A phenylalanine on a helix of the antirestriction protein ArdA lies at the heart of this site, and both helices of a 66-residue minibinder rest against it. All structures and binding effects here are computed estimates that experiments would need to confirm.

Target sequence: MVNFSDEPRRDSVTFFEQILARHDKIFTYQELDNFVYELLLEDGTKYLVWLTNKYTVSINDVVEKIAEGLDALVTISGWNDYTYEAKEYALQQHFGLFKIREFMGALNYPDPSQYYMEIDEEDGKRLYGEHGYKFD

Starting binder: QSREEIWDLLLEAWDEYERYVMQAEAAARAARRGGRRPRRPSPDDERLASRMFFAMFDELFEELRQ

The two are predicted to dock like this:
Amino acid sequence: MVNFSDEPRRDSVTFFEQILARHDKIFTYQELDNFVYELLLEDGTKYLVWLTNKYTVSINDVVEKIAEGLDALVTISGWNDYTYEAKEYALQQHFGLFKIREFMGALNYPDPSQYYMEIDEEDGKRLYGEHGYKFD
Amino acid sequence: QSREEIWDLLLEAWDEYERYVMQAEAAARAARRGGRRPRRPSPDDERLASRMFFAMFDELFEELRQ
């Protein structure tokens, strides 16, 4: 069933888990409760990720998940987004705030929390969005 | 095919699937508000579409194992 809650759809969960199983930086993963995933990264670190279907992630959402002891938050749908303020705060707190495309690239860095999309030099567009904001 | 290209194809296909799902839900809501018989895909049609997309995802994910 497709729904409008912040809870990921079943097919979104399935797709996300296929990503986790195939990403070469993830050794293994385990689903915990409430759409939290514990990843064991190739470098031996544990990485706690919350999967959400929130339409727009705010700074309050980031604050809440940091308080819960999580390391990252991933939005699954292509039109999910987050506010500039939420991303700035997440960067400062070393908390990963990602759209799914950002999550895929972030795991290639030693500290995934510091990853963000840059504007494509040739066409001036970000891969994920039409808002065009650059974090530099 | 590079891994980056395969990931891009996967994410593009995922976006396309999600648009399909969102359109079906929007049609279902409009039908309920209009008092008409729903025109959304049946549950069986939605399962078939899901299987087709996920078969394509499986194929692309297998290419990443290379």

That phenylalanine is target Phe15. Residues belong to the binder unless marked as the target's. Each variant is built on, and compared with, the best design so far, called the incumbent.

## Variant 1

How does Glu4 to Gly affect the starting binder? The variant probably underperforms it. Neither residue holds a steady target contact, so the cost may come from glycine's flexibility destabilizing the first helix. Glu4 stays.

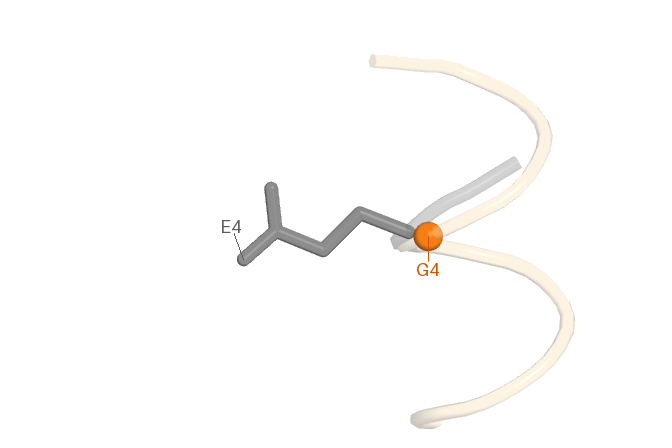
Glu4 to Gly, with the old side chain gray and the new orange; target residues, otherwise blue, are too distant to appear. Each close-up shows one of several predicted models, with close polar atoms joined by dashes; the discussion ignores those that don't recur across predictions.

## Variant 2

Does Val21 to Ile with Leu48 to Glu make a stronger binder? Yes, it is predicted to be stronger. Val21 rests against target Arg9, whereas Ile21 has no steady partner, and position 48 has none before or after. These contacts do not explain the gain. Both mutations enter the incumbent.

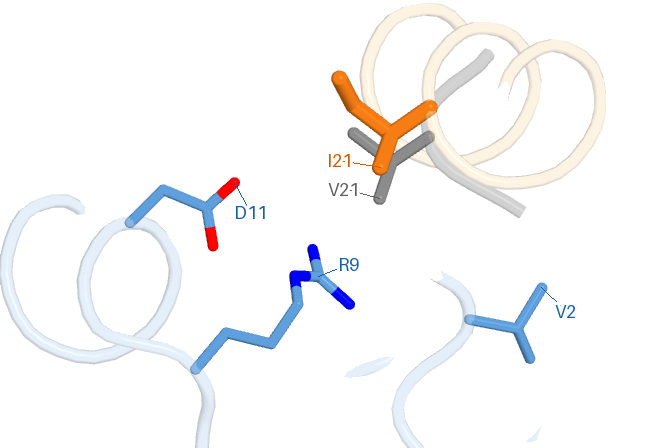
Val21 to Ile, near target Val2, Arg9 and Asp11.

## Variant 3

Should you expect Phe61 to Tyr to leave binding intact or change it? Expect a change for the worse. Phe61, on the second helix, lies against target Phe15, Gln18, Ile19 and Arg22, while tyrosine keeps only the arginine. Its added hydroxyl may fit poorly into this incumbent's packing. Phe61 stays.

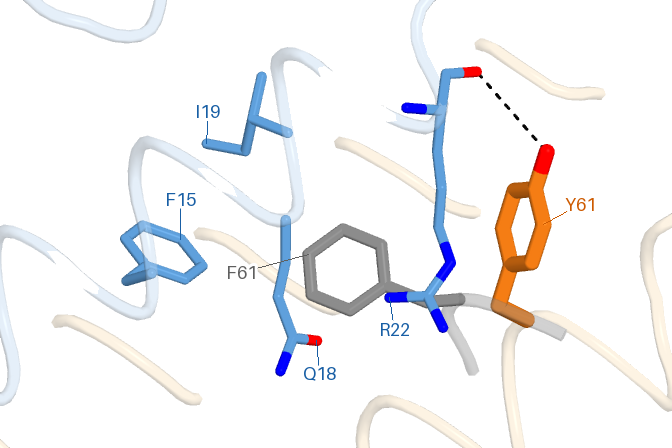
Phe61 to Tyr, beside target Phe15, Gln18, Ile19 and Arg22.

## Variant 4

If you introduce Glu18 to Asn and Arg29 to Phe, does binding go down? Yes, predicted binding drops sharply. Glu18 forms a salt bridge with target Arg9 and hydrogen bonds to target Ser77 and the Gly78 backbone. Of these polar links, the shorter, neutral asparagine manages only a hydrogen bond to the arginine. Phe29 also gives up Arg29's contact with target Phe4, so either mutation could be responsible. Neither is kept.

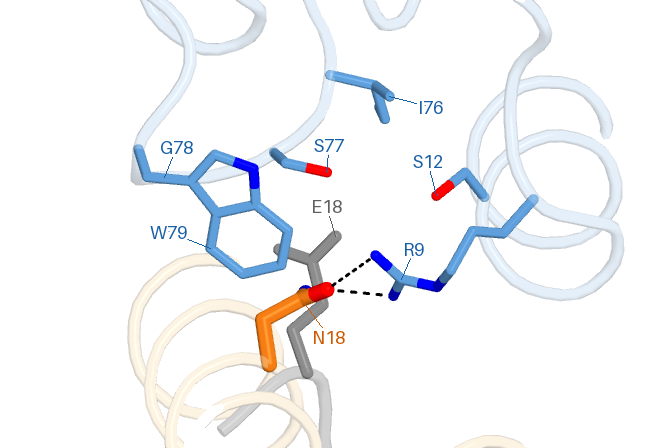
Glu18 to Asn, among target Arg9, Ser77, Gly78 and Trp79.

## Variant 5

Does Glu25 to Ile improve complementarity? No, modelled binding worsens greatly. Glu25 leans on target Val2, but isoleucine finds no steady partner, and farther away Phe61 loses target Phe15 and Gln18. A long, polar side chain may suit this edge of the site better than a branched, greasy one. Glu25 stays.

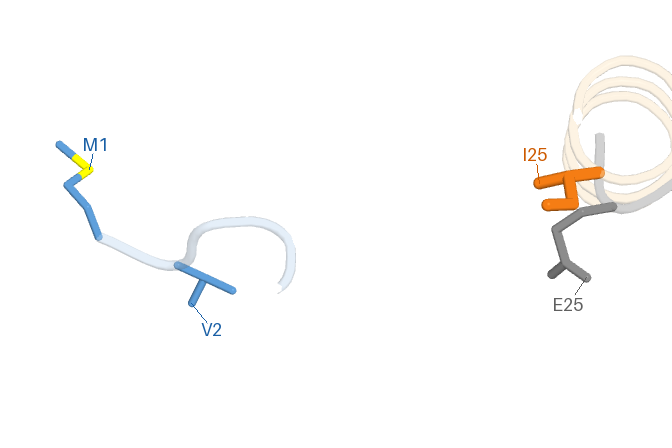
Glu25 to Ile, near target Met1 and Val2.

## Variant 6

Where does Met22 to Ile with Arg29 to His rank against the incumbent? Below it in predicted binding. Ile22 retains target Trp79 and adds target Val2, but His29 leaves target Phe4 and only grazes target Met1. Losing arginine's reach may matter, though the two effects cannot be separated. Both mutations are dropped.

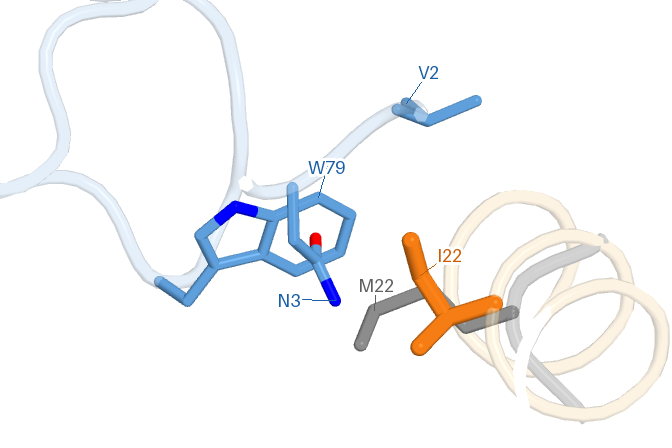
Met22 to Ile, near target Val2, Asn3 and Trp79.

## Variant 7

How does Phe57 to Val compare with the incumbent? It probably outperforms it. Valine still touches target Phe15, which Phe53 and Phe54 now also contact. Asp58 trades a hydrogen bond to target Gln18 for a salt bridge with target Arg22. The smaller side chain may let the second helix settle more favorably. Val57 is carried forward.

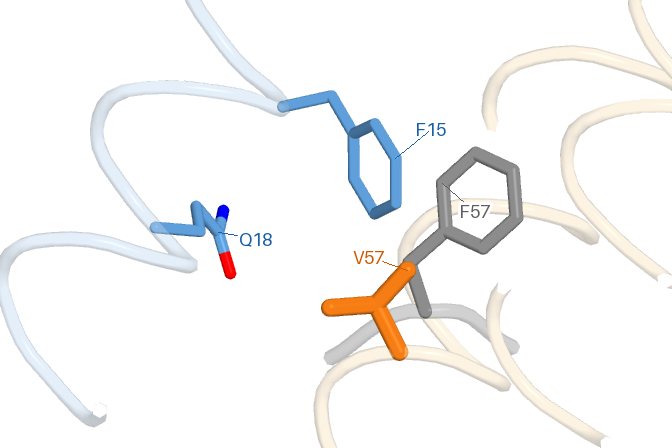
Phe57 to Val, beside target Phe15 and Gln18.

## Variant 8

Is the binder stronger with Leu10 to Val and Phe54 to Trp? No, it is predicted to be about equivalent. Val10 sits against target Phe15, which leucine only brushes, and the broader Trp54 adds target Gln18. Losses elsewhere, including the Asp58 salt bridge, may offset these gains. The incumbent stands.

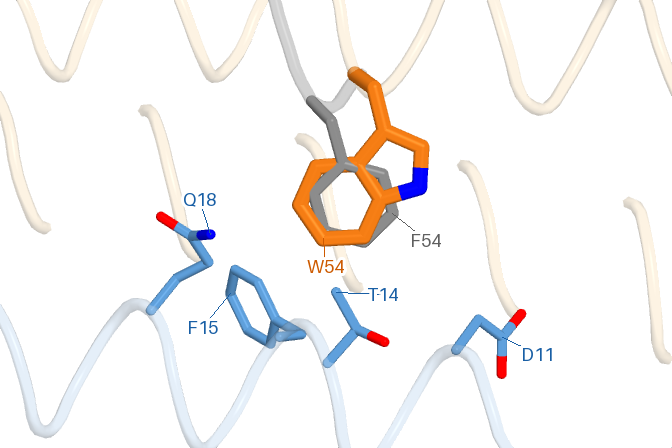
Phe54 to Trp, beside target Asp11, Thr14, Phe15 and Gln18.

## Variant 9

Should Leu10 to Phe with Leu11 to Phe preserve binding or alter it? Expect it to become much worse. Both rings reach target Ile19, but Asp8 loses its salt bridge with target Arg101, and Trp14 its hydrogen bond to the backbone of target Ile76. The extra bulk plausibly displaces these polar anchors. Both leucines stay.

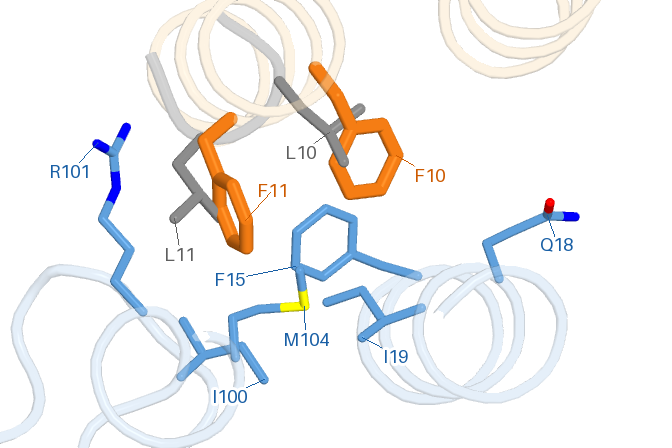
Leu10 to Phe and Leu11 to Phe, among target Phe15, Ile19, Arg101 and Met104.

## Variant 10

If you introduce Phe61 to Ile, does binding fall? Yes, it is predicted to fall. Isoleucine keeps target Arg22 but loses target Gln18 and Ile19, perhaps for lack of reach. Arg65 also comes near target Arg22, bringing like charges together. Phe61 remains.

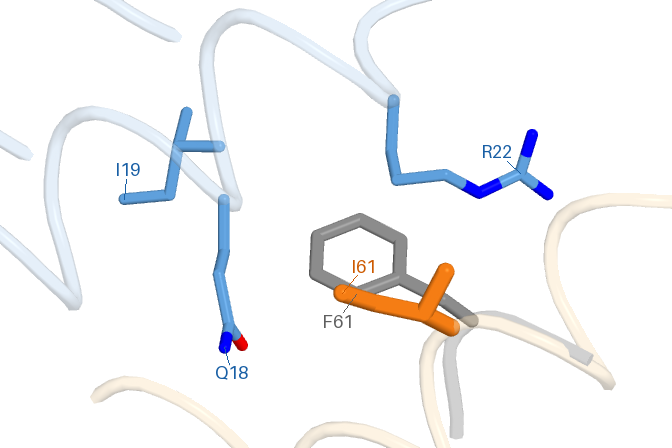
Phe61 to Ile, beside target Gln18, Ile19 and Arg22.

## Variant 11

Does Ala26 to Leu improve the fit to the target? Yes, computed binding improves. Alanine makes no steady contact, while leucine reaches from the first helix to target Phe4 and Trp79. Arg19 now meets that tryptophan too. Covering these aromatic loop residues likely buries more nonpolar surface. Leu26 joins the incumbent.

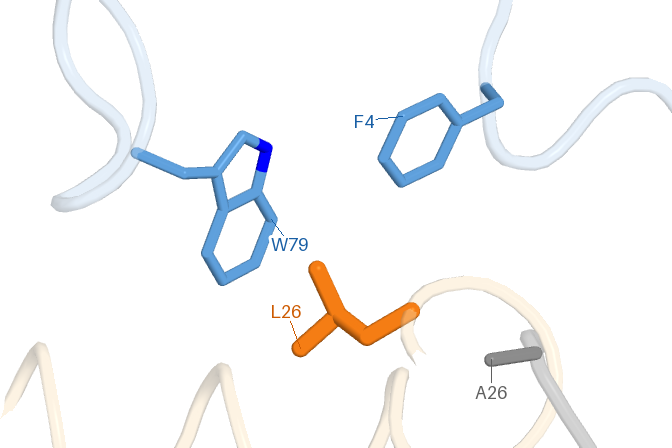
Ala26 to Leu, near target Phe4 and Trp79, with the old binder laid onto the new pose.

## Variant 12

How should Leu11 to Phe with Arg29 to Gln be ranked? Below the incumbent in predicted binding. Phe11 again adds target Ile19 while Trp14 loses packing against target Ile76, which suggests crowding. Gln29 gives up target Phe4 and Tyr55 for glancing contacts with target Met1 and Asn3. Either mutation may contribute, and neither is kept.

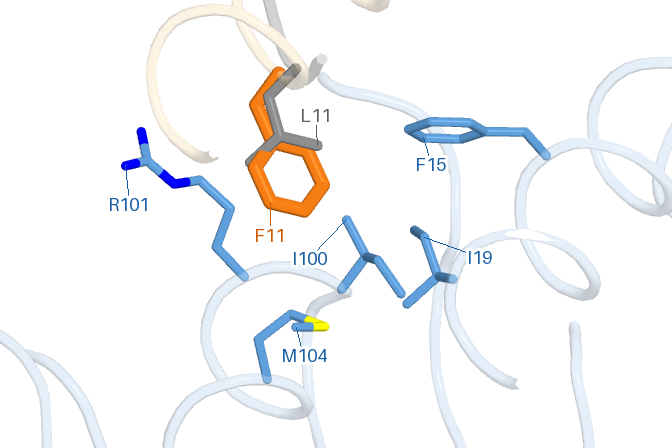
Leu11 to Phe, among target Phe15, Ile19, Ile100, Arg101 and Met104.

## Variant 13

How does the binder fare with Met22 to Leu and Glu25 to Met? It probably falls far short of the incumbent. Met22 spans target Phe4, Arg9 and Trp79, but leucine keeps only the tryptophan. Position 25 shifts from target Asn3 and Phe4 to target Val2. Leu26 also loses target Phe4, so uncovering that ring may explain the pair's cost. Both are discarded.

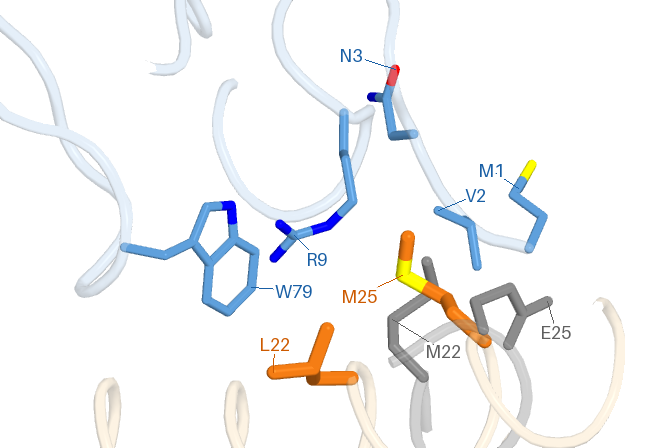
Met22 to Leu and Glu25 to Met, near target Val2, Arg9 and Trp79, with the old binder overlaid on the new pose.

## Variant 14

Does Arg3 to Lys with Phe61 to Tyr give a stronger binder? Yes, stronger by prediction. Lys3 preserves the salt bridge with target Asp24, while Tyr61 keeps target Arg22 and loses target Ile19. Phe61 has less packing to surrender here than in variant 3, but the contacts do not explain the gain, and neither mutation can claim it alone. Both are carried forward.

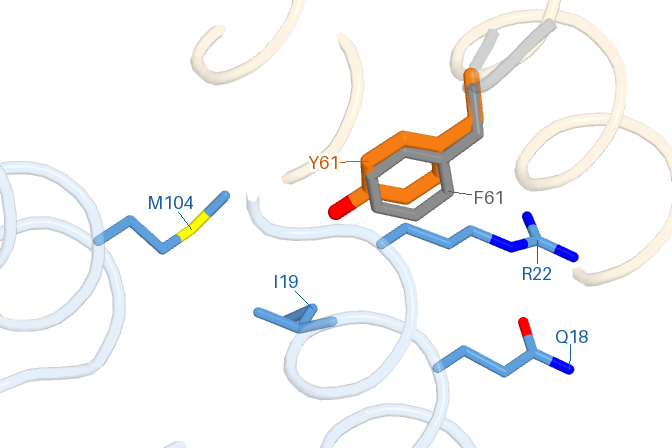
Phe61 to Tyr, near target Gln18, Ile19, Arg22 and Met104.

## Variant 15

On this incumbent, should Met22 to Leu with Glu25 to Met leave binding intact or change it? Expect a large change for the worse. Leu22 exchanges all of methionine's partners for target Val2, although Met25 touches target Val2 and Phe4. Arg19 and Leu26 also lose target Trp79, again suggesting a loosened hold on the target's loops. The pair is dropped.

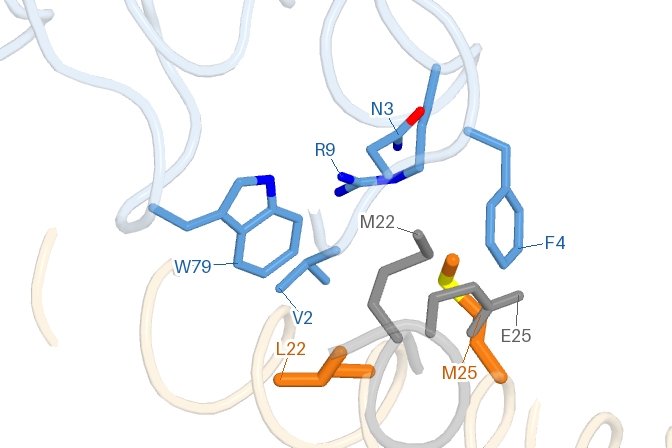
Met22 to Leu and Glu25 to Met, among target Val2, Phe4, Arg9 and Trp79.

## Variant 16

If you introduce Glu18 to Thr, does binding go down? Yes, modelled binding drops steeply. Threonine still touches target Ser77 and Trp79 and bonds to the backbone of target Gly78. However, the salt bridge to target Arg9 and the hydrogen bond to the serine disappear. As with asparagine, this suggests that glutamate's charge and length matter. Glu18 stays.

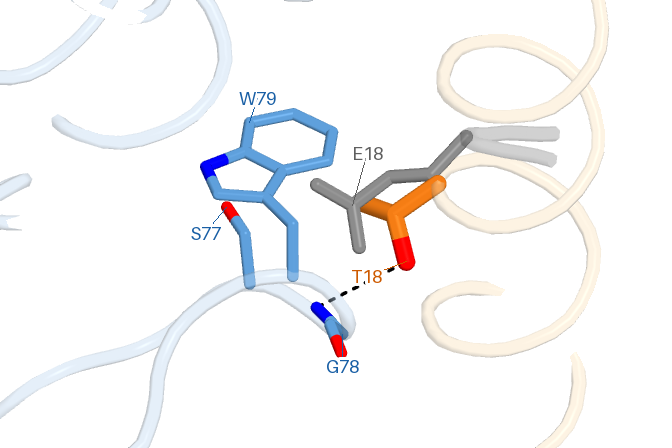
Glu18 to Thr, near target Ser77, Gly78 and Trp79, with the old binder laid onto the new pose.

## What the target wants

Variant 14 is the best design overall and is predicted to bind far better than the start. It carries Arg3 to Lys, Val21 to Ile, Ala26 to Leu, Leu48 to Glu, Phe57 to Val and Phe61 to Tyr.

Final binder: QSKEEIWDLLLEAWDEYERYIMQAELAARAARRGGRRPRRPSPDDEREASRMFFAMVDELYEELRQ

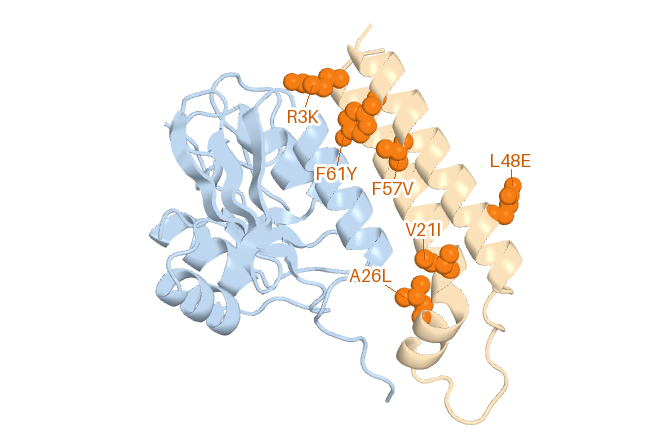
The final complex, with the target pale blue, the binder pale orange and side chains that differ from the start as orange spheres.

The predictions favor nonpolar cover around target Phe15 without excess bulk: leucines at 10 and 11 and a small Val57, alongside Trp14, Phe53 and Phe54. Position 61 does better with an aromatic ring than with isoleucine, though tyrosine's outcome depends on the accompanying residues. Over target Phe4 and Trp79, they favor the nonpolar Met22 and Leu26, flanked by the long, charged Glu25 and Arg29.

Among polar contacts, Glu18 facing target Arg9 and Ser77 has the clearest support. Lys3, Asp8 and Asp58 supply opposite charges for target Asp24, Arg101 and Arg22, respectively. The predictions argue against glycine at 4, paired phenylalanines at 10 and 11, short neutral residues at 18 and hydrophobic replacements for Glu25.